Biochemist: Which surface of the target does this antibody Fv cover?

Structural biologist: It lies across a set of strands and their neighbouring loops on the ubiquitin-like domain of Xenopus laevis homocysteine-responsive endoplasmic reticulum-resident ubiquitin-like domain member 2 protein. Every structure and binding outcome we discuss is computed, not measured.

Biochemist: The target sequence is: VTLVIKAPNQKYDDQTINCFLDWTVEKLKSHLSKVYPSKPSAKDQRLVYSGKLLLDHLLLKDVLRKQDEYHMVHLVCASR

The starting Fv is: VH: QVHLVQSGAEVKEPGSSVTVSCKASGGSLSKSGVSWVRQAPGQGLEWMGGIQPSYDIATSAQRFQGRVTFTADESTTTVYMDLSSLRSDDTAVYYCARVVMTIGSGELRLLSLYFDSWGQGTLVTVSS VL: EIVMTQSPATLSLSSGERATLSCRASRSINRLLAWYQQKPGQAPRLLIYDASKLATGFSARFAGSGSGTEFTLTISSLQSEDSAIYYCQQSLDFWTFTFGQGTKVEIK

Let's mark heavy-chain residues H: and light-chain residues L:, leaving target residues unprefixed. Numbering runs sequentially along each chain, not by an antibody scheme. Each step builds on the baseline, the best design so far. What does H:R109Q do?

Structural biologist: H:R109, in CDR-H3, makes a backbone-to-backbone hydrogen bond with L53 and rests against L53 and L55. With glutamine the design ranks about the same, so the baseline stays. All those contacts persist, which suggests that they depend on the main chain and the side chain's aliphatic stem more than on its charge.

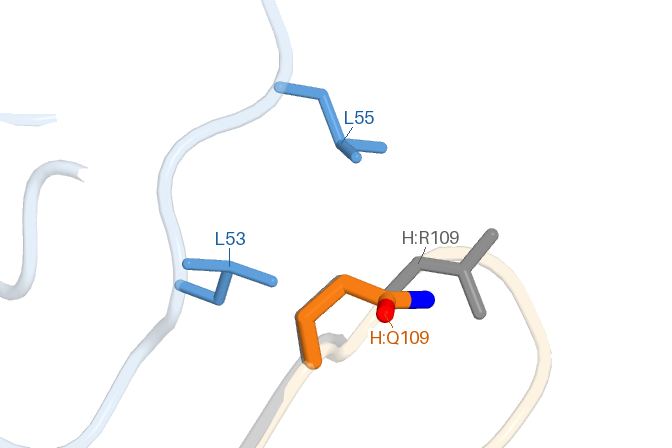
H:R109Q beside L53 and L55, with the old side chain in gray, the new one in orange and target residues in blue. These views use one predicted model apiece and draw its polar contacts as dashes; only those that persist from model to model count as bonds in the text.

Biochemist: What about its neighbour, with H:L110H?

Structural biologist: H:L110 lies against K52. Predicted affinity is essentially unchanged, and leucine stays. Histidine also meets K52, while elsewhere H:S54 gains a backbone hydrogen bond to S79 and L:L32 settles against G51. Either side chain seems an adequate partner for the long, flexible lysine.

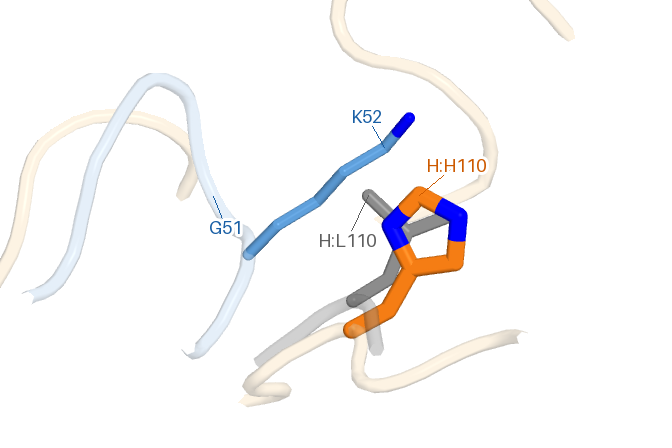
H:L110H with target residues G51 and K52.

Biochemist: And H:A58N, in CDR-H2?

Structural biologist: The backbone of H:A58 hydrogen-bonds to the backbone of P8. The variant is predicted to bind better and becomes the baseline. Asparagine keeps that bond and adds one to Q10. Since the new bond also joins main-chain atoms, the side chain may help indirectly, by favoring a conformation that fits this target loop.

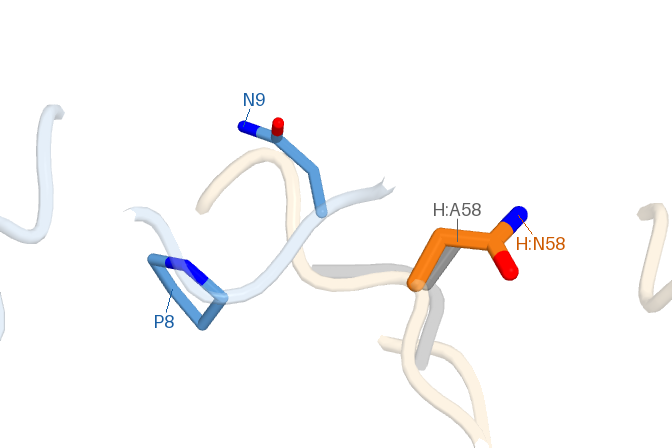
H:A58N with target residues P8 and N9.

Biochemist: The next step combines H:D56T, H:R109T and L:F94Y. How does it fare?

Structural biologist: H:D56 hydrogen-bonds to N9 and forms a salt bridge with K11, and H:R109 lies along L53 and L55. L:F94, in CDR-L3, sits on P8, V48, H74 and V76. The predicted effect is strongly negative, and none of the edits is kept.

H:T56 gives up N9 and K11 and bonds to the backbone of C77, while L:Y94 loses P8. H:I57 moves from P8 to V76, and H:Y55 picks up R46. H:T109 keeps the arginine's contacts. A loosened hold on the loop from P8 to K11 is a plausible cause, though no single edit can be blamed.

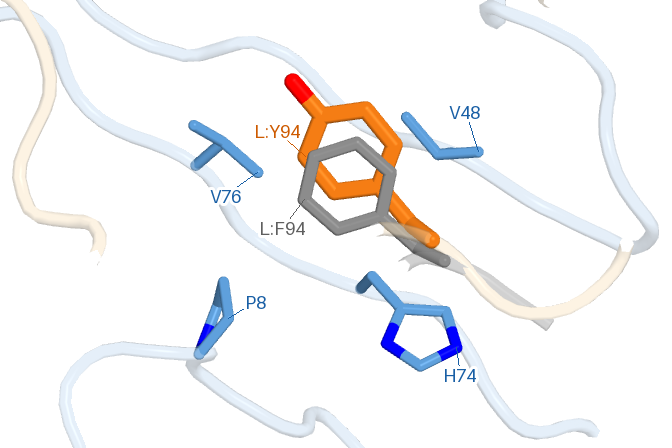
L:F94Y with target residues P8, V48, H74 and V76.

Biochemist: What happens with H:T59G, L:L32M and L:F94R?

Structural biologist: H:T59 only grazes P8 and Q10, and L:L32 brushes G51, whereas L:F94 covers that largely nonpolar patch around V48 and V76. This design ranks far worse, leaving the baseline in place. The prediction cannot place it reliably on the target, so there are no new contacts to read. Burying arginine's charge on that patch would probably be costly, but glycine could also loosen CDR-H2.

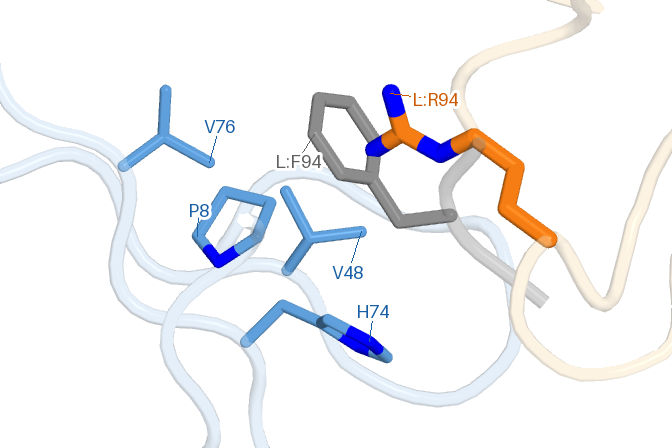
L:F94R laid onto the earlier design's pose, with P8, V48, H74 and V76.

Biochemist: And H:D56F with L:L32V and L:F94W?

Structural biologist: H:D56 holds N9 and K11, L:L32 is just within reach of G51, and L:F94 occupies the same patch. The variant is expected to be a much weaker binder and is dropped. No dependable binding pose emerges. Phenylalanine cannot replace the aspartate's salt bridge, and tryptophan may be too bulky for the patch, but these effects cannot be separated.

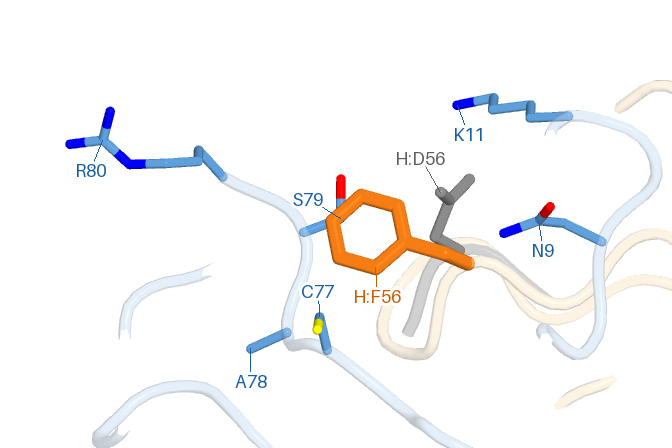
H:D56F laid onto the earlier design's pose, with N9, K11 and C77 through R80.

Biochemist: H:R109Q comes up again, now alongside H:N58. What is the result?

Structural biologist: The arginine still bonds to the L53 backbone and touches L53 and L55. The predicted effect is neutral, so it stays. Glutamine again reproduces its contacts. The bond from H:N58 to Q10 disappears at no evident cost, which cautions against crediting that bond for the earlier gain.

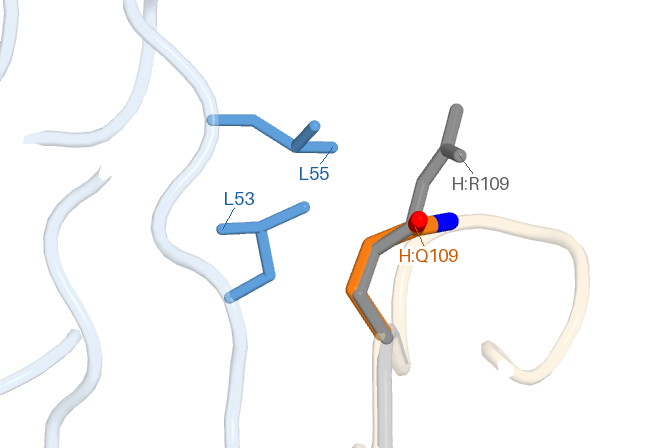
H:R109Q with target residues L53 and L55.

Biochemist: What about the consecutive edits H:P53L, H:S54A and H:Y55R?

Structural biologist: In this part of CDR-H2, H:P53 skims S79, H:S54 pairs with the S79 backbone, and H:Y55 leans on V76. Predicted affinity is far lower, and the baseline holds. The modelled placement is too uncertain to give contacts. Losing proline's rigidity could reshape the loop, and arginine is probably a poor substitute for an aromatic ring against valine.

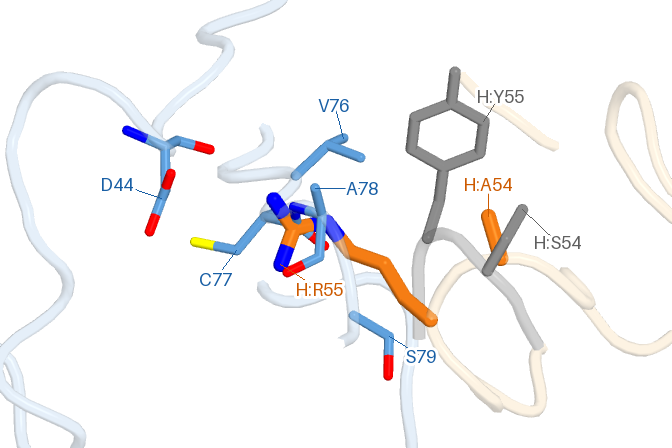
H:Y55R and H:S54A laid onto the earlier design's pose, with D44 and V76 through S79.

Biochemist: Back in CDR-H3, what does H:M101E do?

Structural biologist: H:M101 has no consistent contact with the target. Here the predicted effect is positive, and the edit joins H:A58N in the baseline. Glutamate forms a salt bridge with R46, on one of the target's strands. H:Y55 also comes against R46, H:I57 reaches V76, and H:P53 gains a backbone hydrogen bond to S79, although L:L92 loses its bond to G51. The likely benefit is that an idle position now complements a target charge.

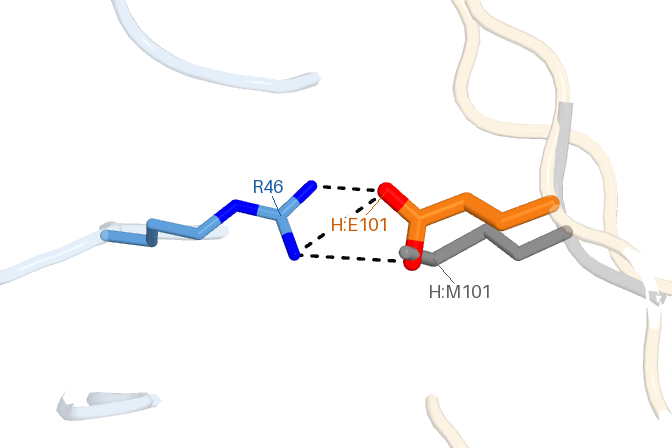
H:M101E with target residue R46.

Biochemist: How do H:N58I, H:E101I and H:E107P work out together?

Structural biologist: H:N58 bonds to the P8 backbone, H:E101 pairs with R46, and H:E107 lightly contacts the target's H57 and L58. The design is predicted to bind far worse and is set aside. It has no trustworthy pose. Isoleucine cannot form the salt bridge, and proline may distort CDR-H3, but the loss of asparagine could matter too.

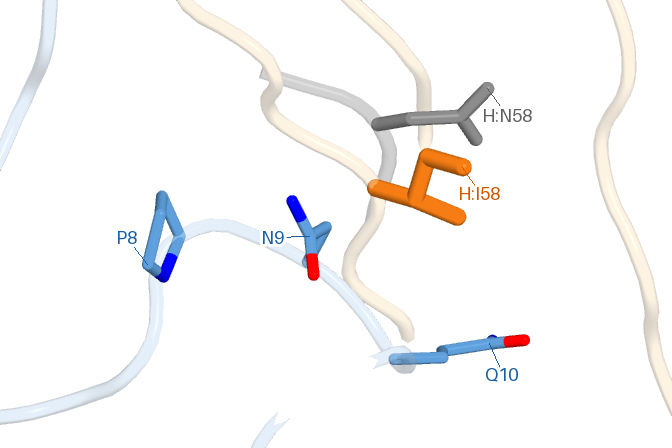
H:N58I with target residues P8, N9 and Q10.

Biochemist: And the step with H:L108H, L:L92F and L:T96S?

Structural biologist: H:L108 rests on K52. In CDR-L3, L:L92 touches S50, and L:T96 has no lasting target contact. This combination ranks better, so all three edits enter the baseline.

H:H108 still meets K52, L:F92 covers both S50 and G51, and L:S96 remains without a steady partner. Framework residue H:S60 gains a hydrogen bond to Q10. A flat ring may suit the backbone that G51 leaves exposed, but nothing isolates its contribution.

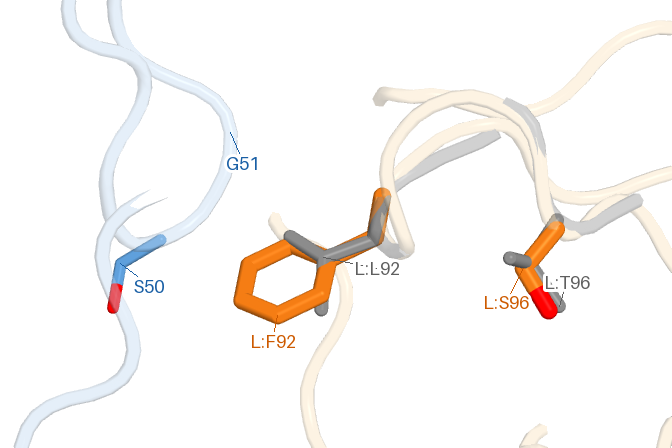
L:L92F and L:T96S with target residues S50 and G51.

Biochemist: What does H:L111K do?

Structural biologist: H:L111, in CDR-H3, sits against V48 and hydrogen-bonds to G51, backbone to backbone. With lysine, predicted affinity is much lower, so leucine stays. The prediction settles on no reliable complex. Presumably a charged group is hard to accommodate against the nonpolar V48, especially with the positive R46 nearby.

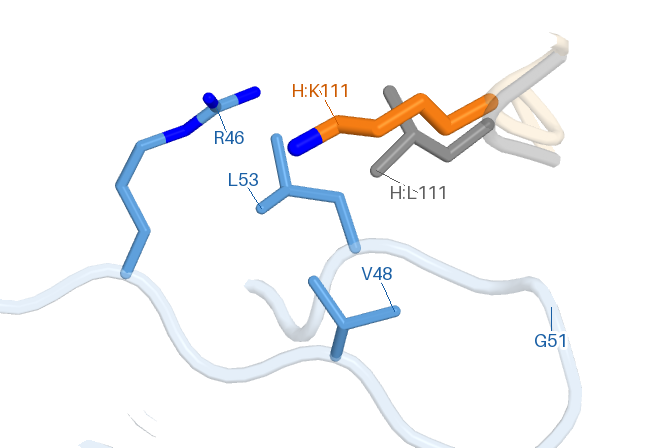
H:L111K laid onto the earlier design's pose, with R46, V48, G51 and L53.

Biochemist: How about H:Y55F?

Structural biologist: H:Y55 now lies against R46 and V76. The variant is predicted to bind about as well, and the baseline is unchanged. Phenylalanine touches the same residues, which implies that the ring does the work and the hydroxyl adds little.

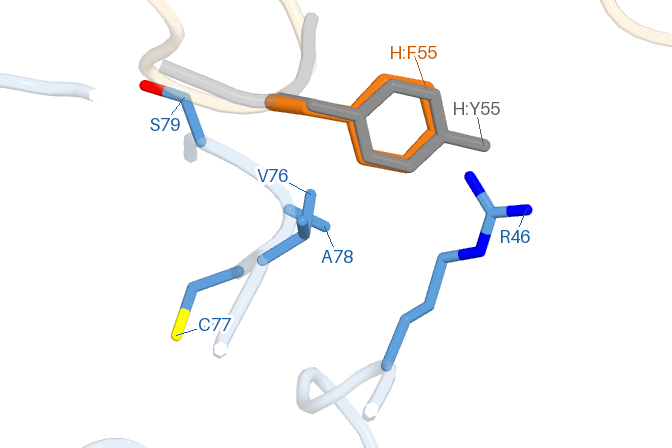
H:Y55F with target residues R46 and V76 through S79.

Biochemist: And H:Y55W together with L:R27T and L:L32V?

Structural biologist: H:Y55 has those same partners. In CDR-L1, L:R27 sits near the similarly charged R65, and L:L32 rests on G51. The design ranks about level with the baseline and is not adopted.

Tryptophan keeps R46 and V76 and extends to C77 and A78. Neither L:T27 nor L:V32 steadily touches the target, and H:L110 loses K52. Broader packing and relief of repulsion may offset the lost contacts, or each change may simply matter little.

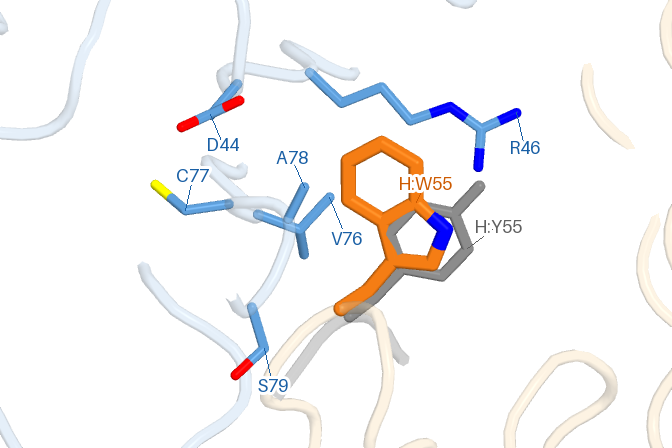
H:Y55W with target residues D44, R46 and V76 through S79.

Biochemist: What happens with H:L111Q?

Structural biologist: The leucine, as before, contacts V48 and bonds to G51. The predicted effect is strongly negative, and the edit is discarded. Glutamine retains the backbone bond but loses V48. H:I103 also parts from L53, L:F92 from G51 and H:S60 from Q10, although H:D56 gains a backbone hydrogen bond to N9. Since neutral glutamine fares badly too, charge alone cannot explain this position. It appears to need nonpolar packing.

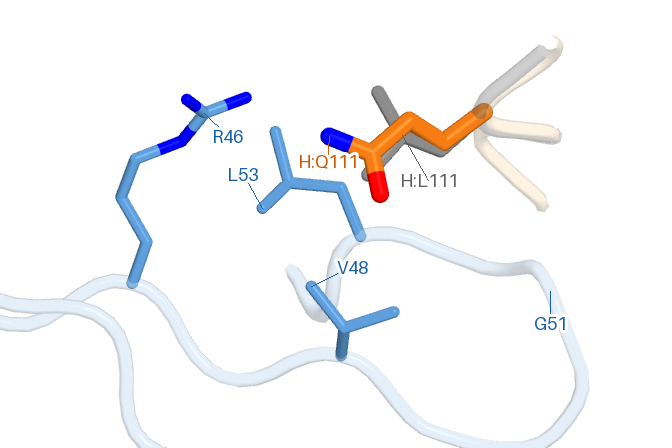
H:L111Q with target residues R46, V48, G51 and L53.

Biochemist: Which design comes out best overall?

Structural biologist: The one carrying H:A58N, H:M101E, H:L108H, L:L92F and L:T96S. It is expected to be a much stronger binder than the starting Fv, and its interface is predicted with confidence.

Its sequence is: VH: QVHLVQSGAEVKEPGSSVTVSCKASGGSLSKSGVSWVRQAPGQGLEWMGGIQPSYDINTSAQRFQGRVTFTADESTTTVYMDLSSLRSDDTAVYYCARVVETIGSGEHRLLSLYFDSWGQGTLVTVSS VL: EIVMTQSPATLSLSSGERATLSCRASRSINRLLAWYQQKPGQAPRLLIYDASKLATGFSARFAGSGSGTEFTLTISSLQSEDSAIYYCQQSFDFWSFTFGQGTKVEIK

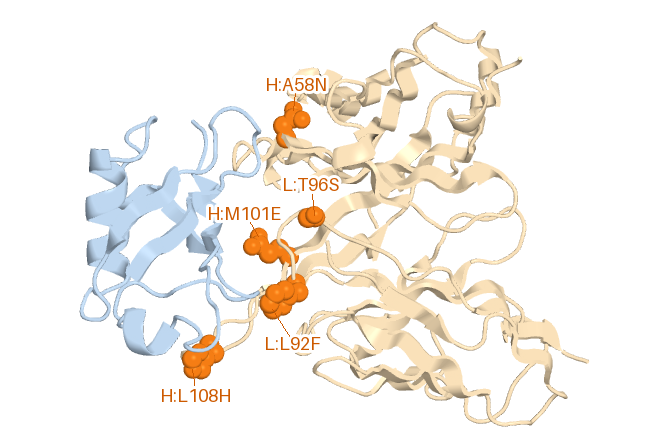
The whole final complex, with the target in pale blue, the binder in pale orange and side chains that differ from the start as orange spheres.

Biochemist: So what does this target want from a binder?

Structural biologist: The predictions favor nonpolar side chains on its strands and acidic partners for R46 and K11. The clearest evidence, from single edits, supports leucine at H:111 against V48, glutamate at H:101 opposite R46, and asparagine at H:58 beside P8. Combined edits point less firmly to aspartate at H:56 for N9 and K11, phenylalanine at L:94 on P8, V48, H74 and V76, and phenylalanine at L:92 over S50 and G51.

There is latitude elsewhere. H:55 accepts different aromatic rings against R46 and V76, H:109 takes arginine or glutamine while its backbone pairs with L53, and H:110 takes leucine or histidine. Extra contacts alone do not ensure a better rank. The predictions disfavor polar or charged side chains at H:111, along with combinations that replace L:F94, remove either salt bridge or rewrite H:P53 through H:Y55.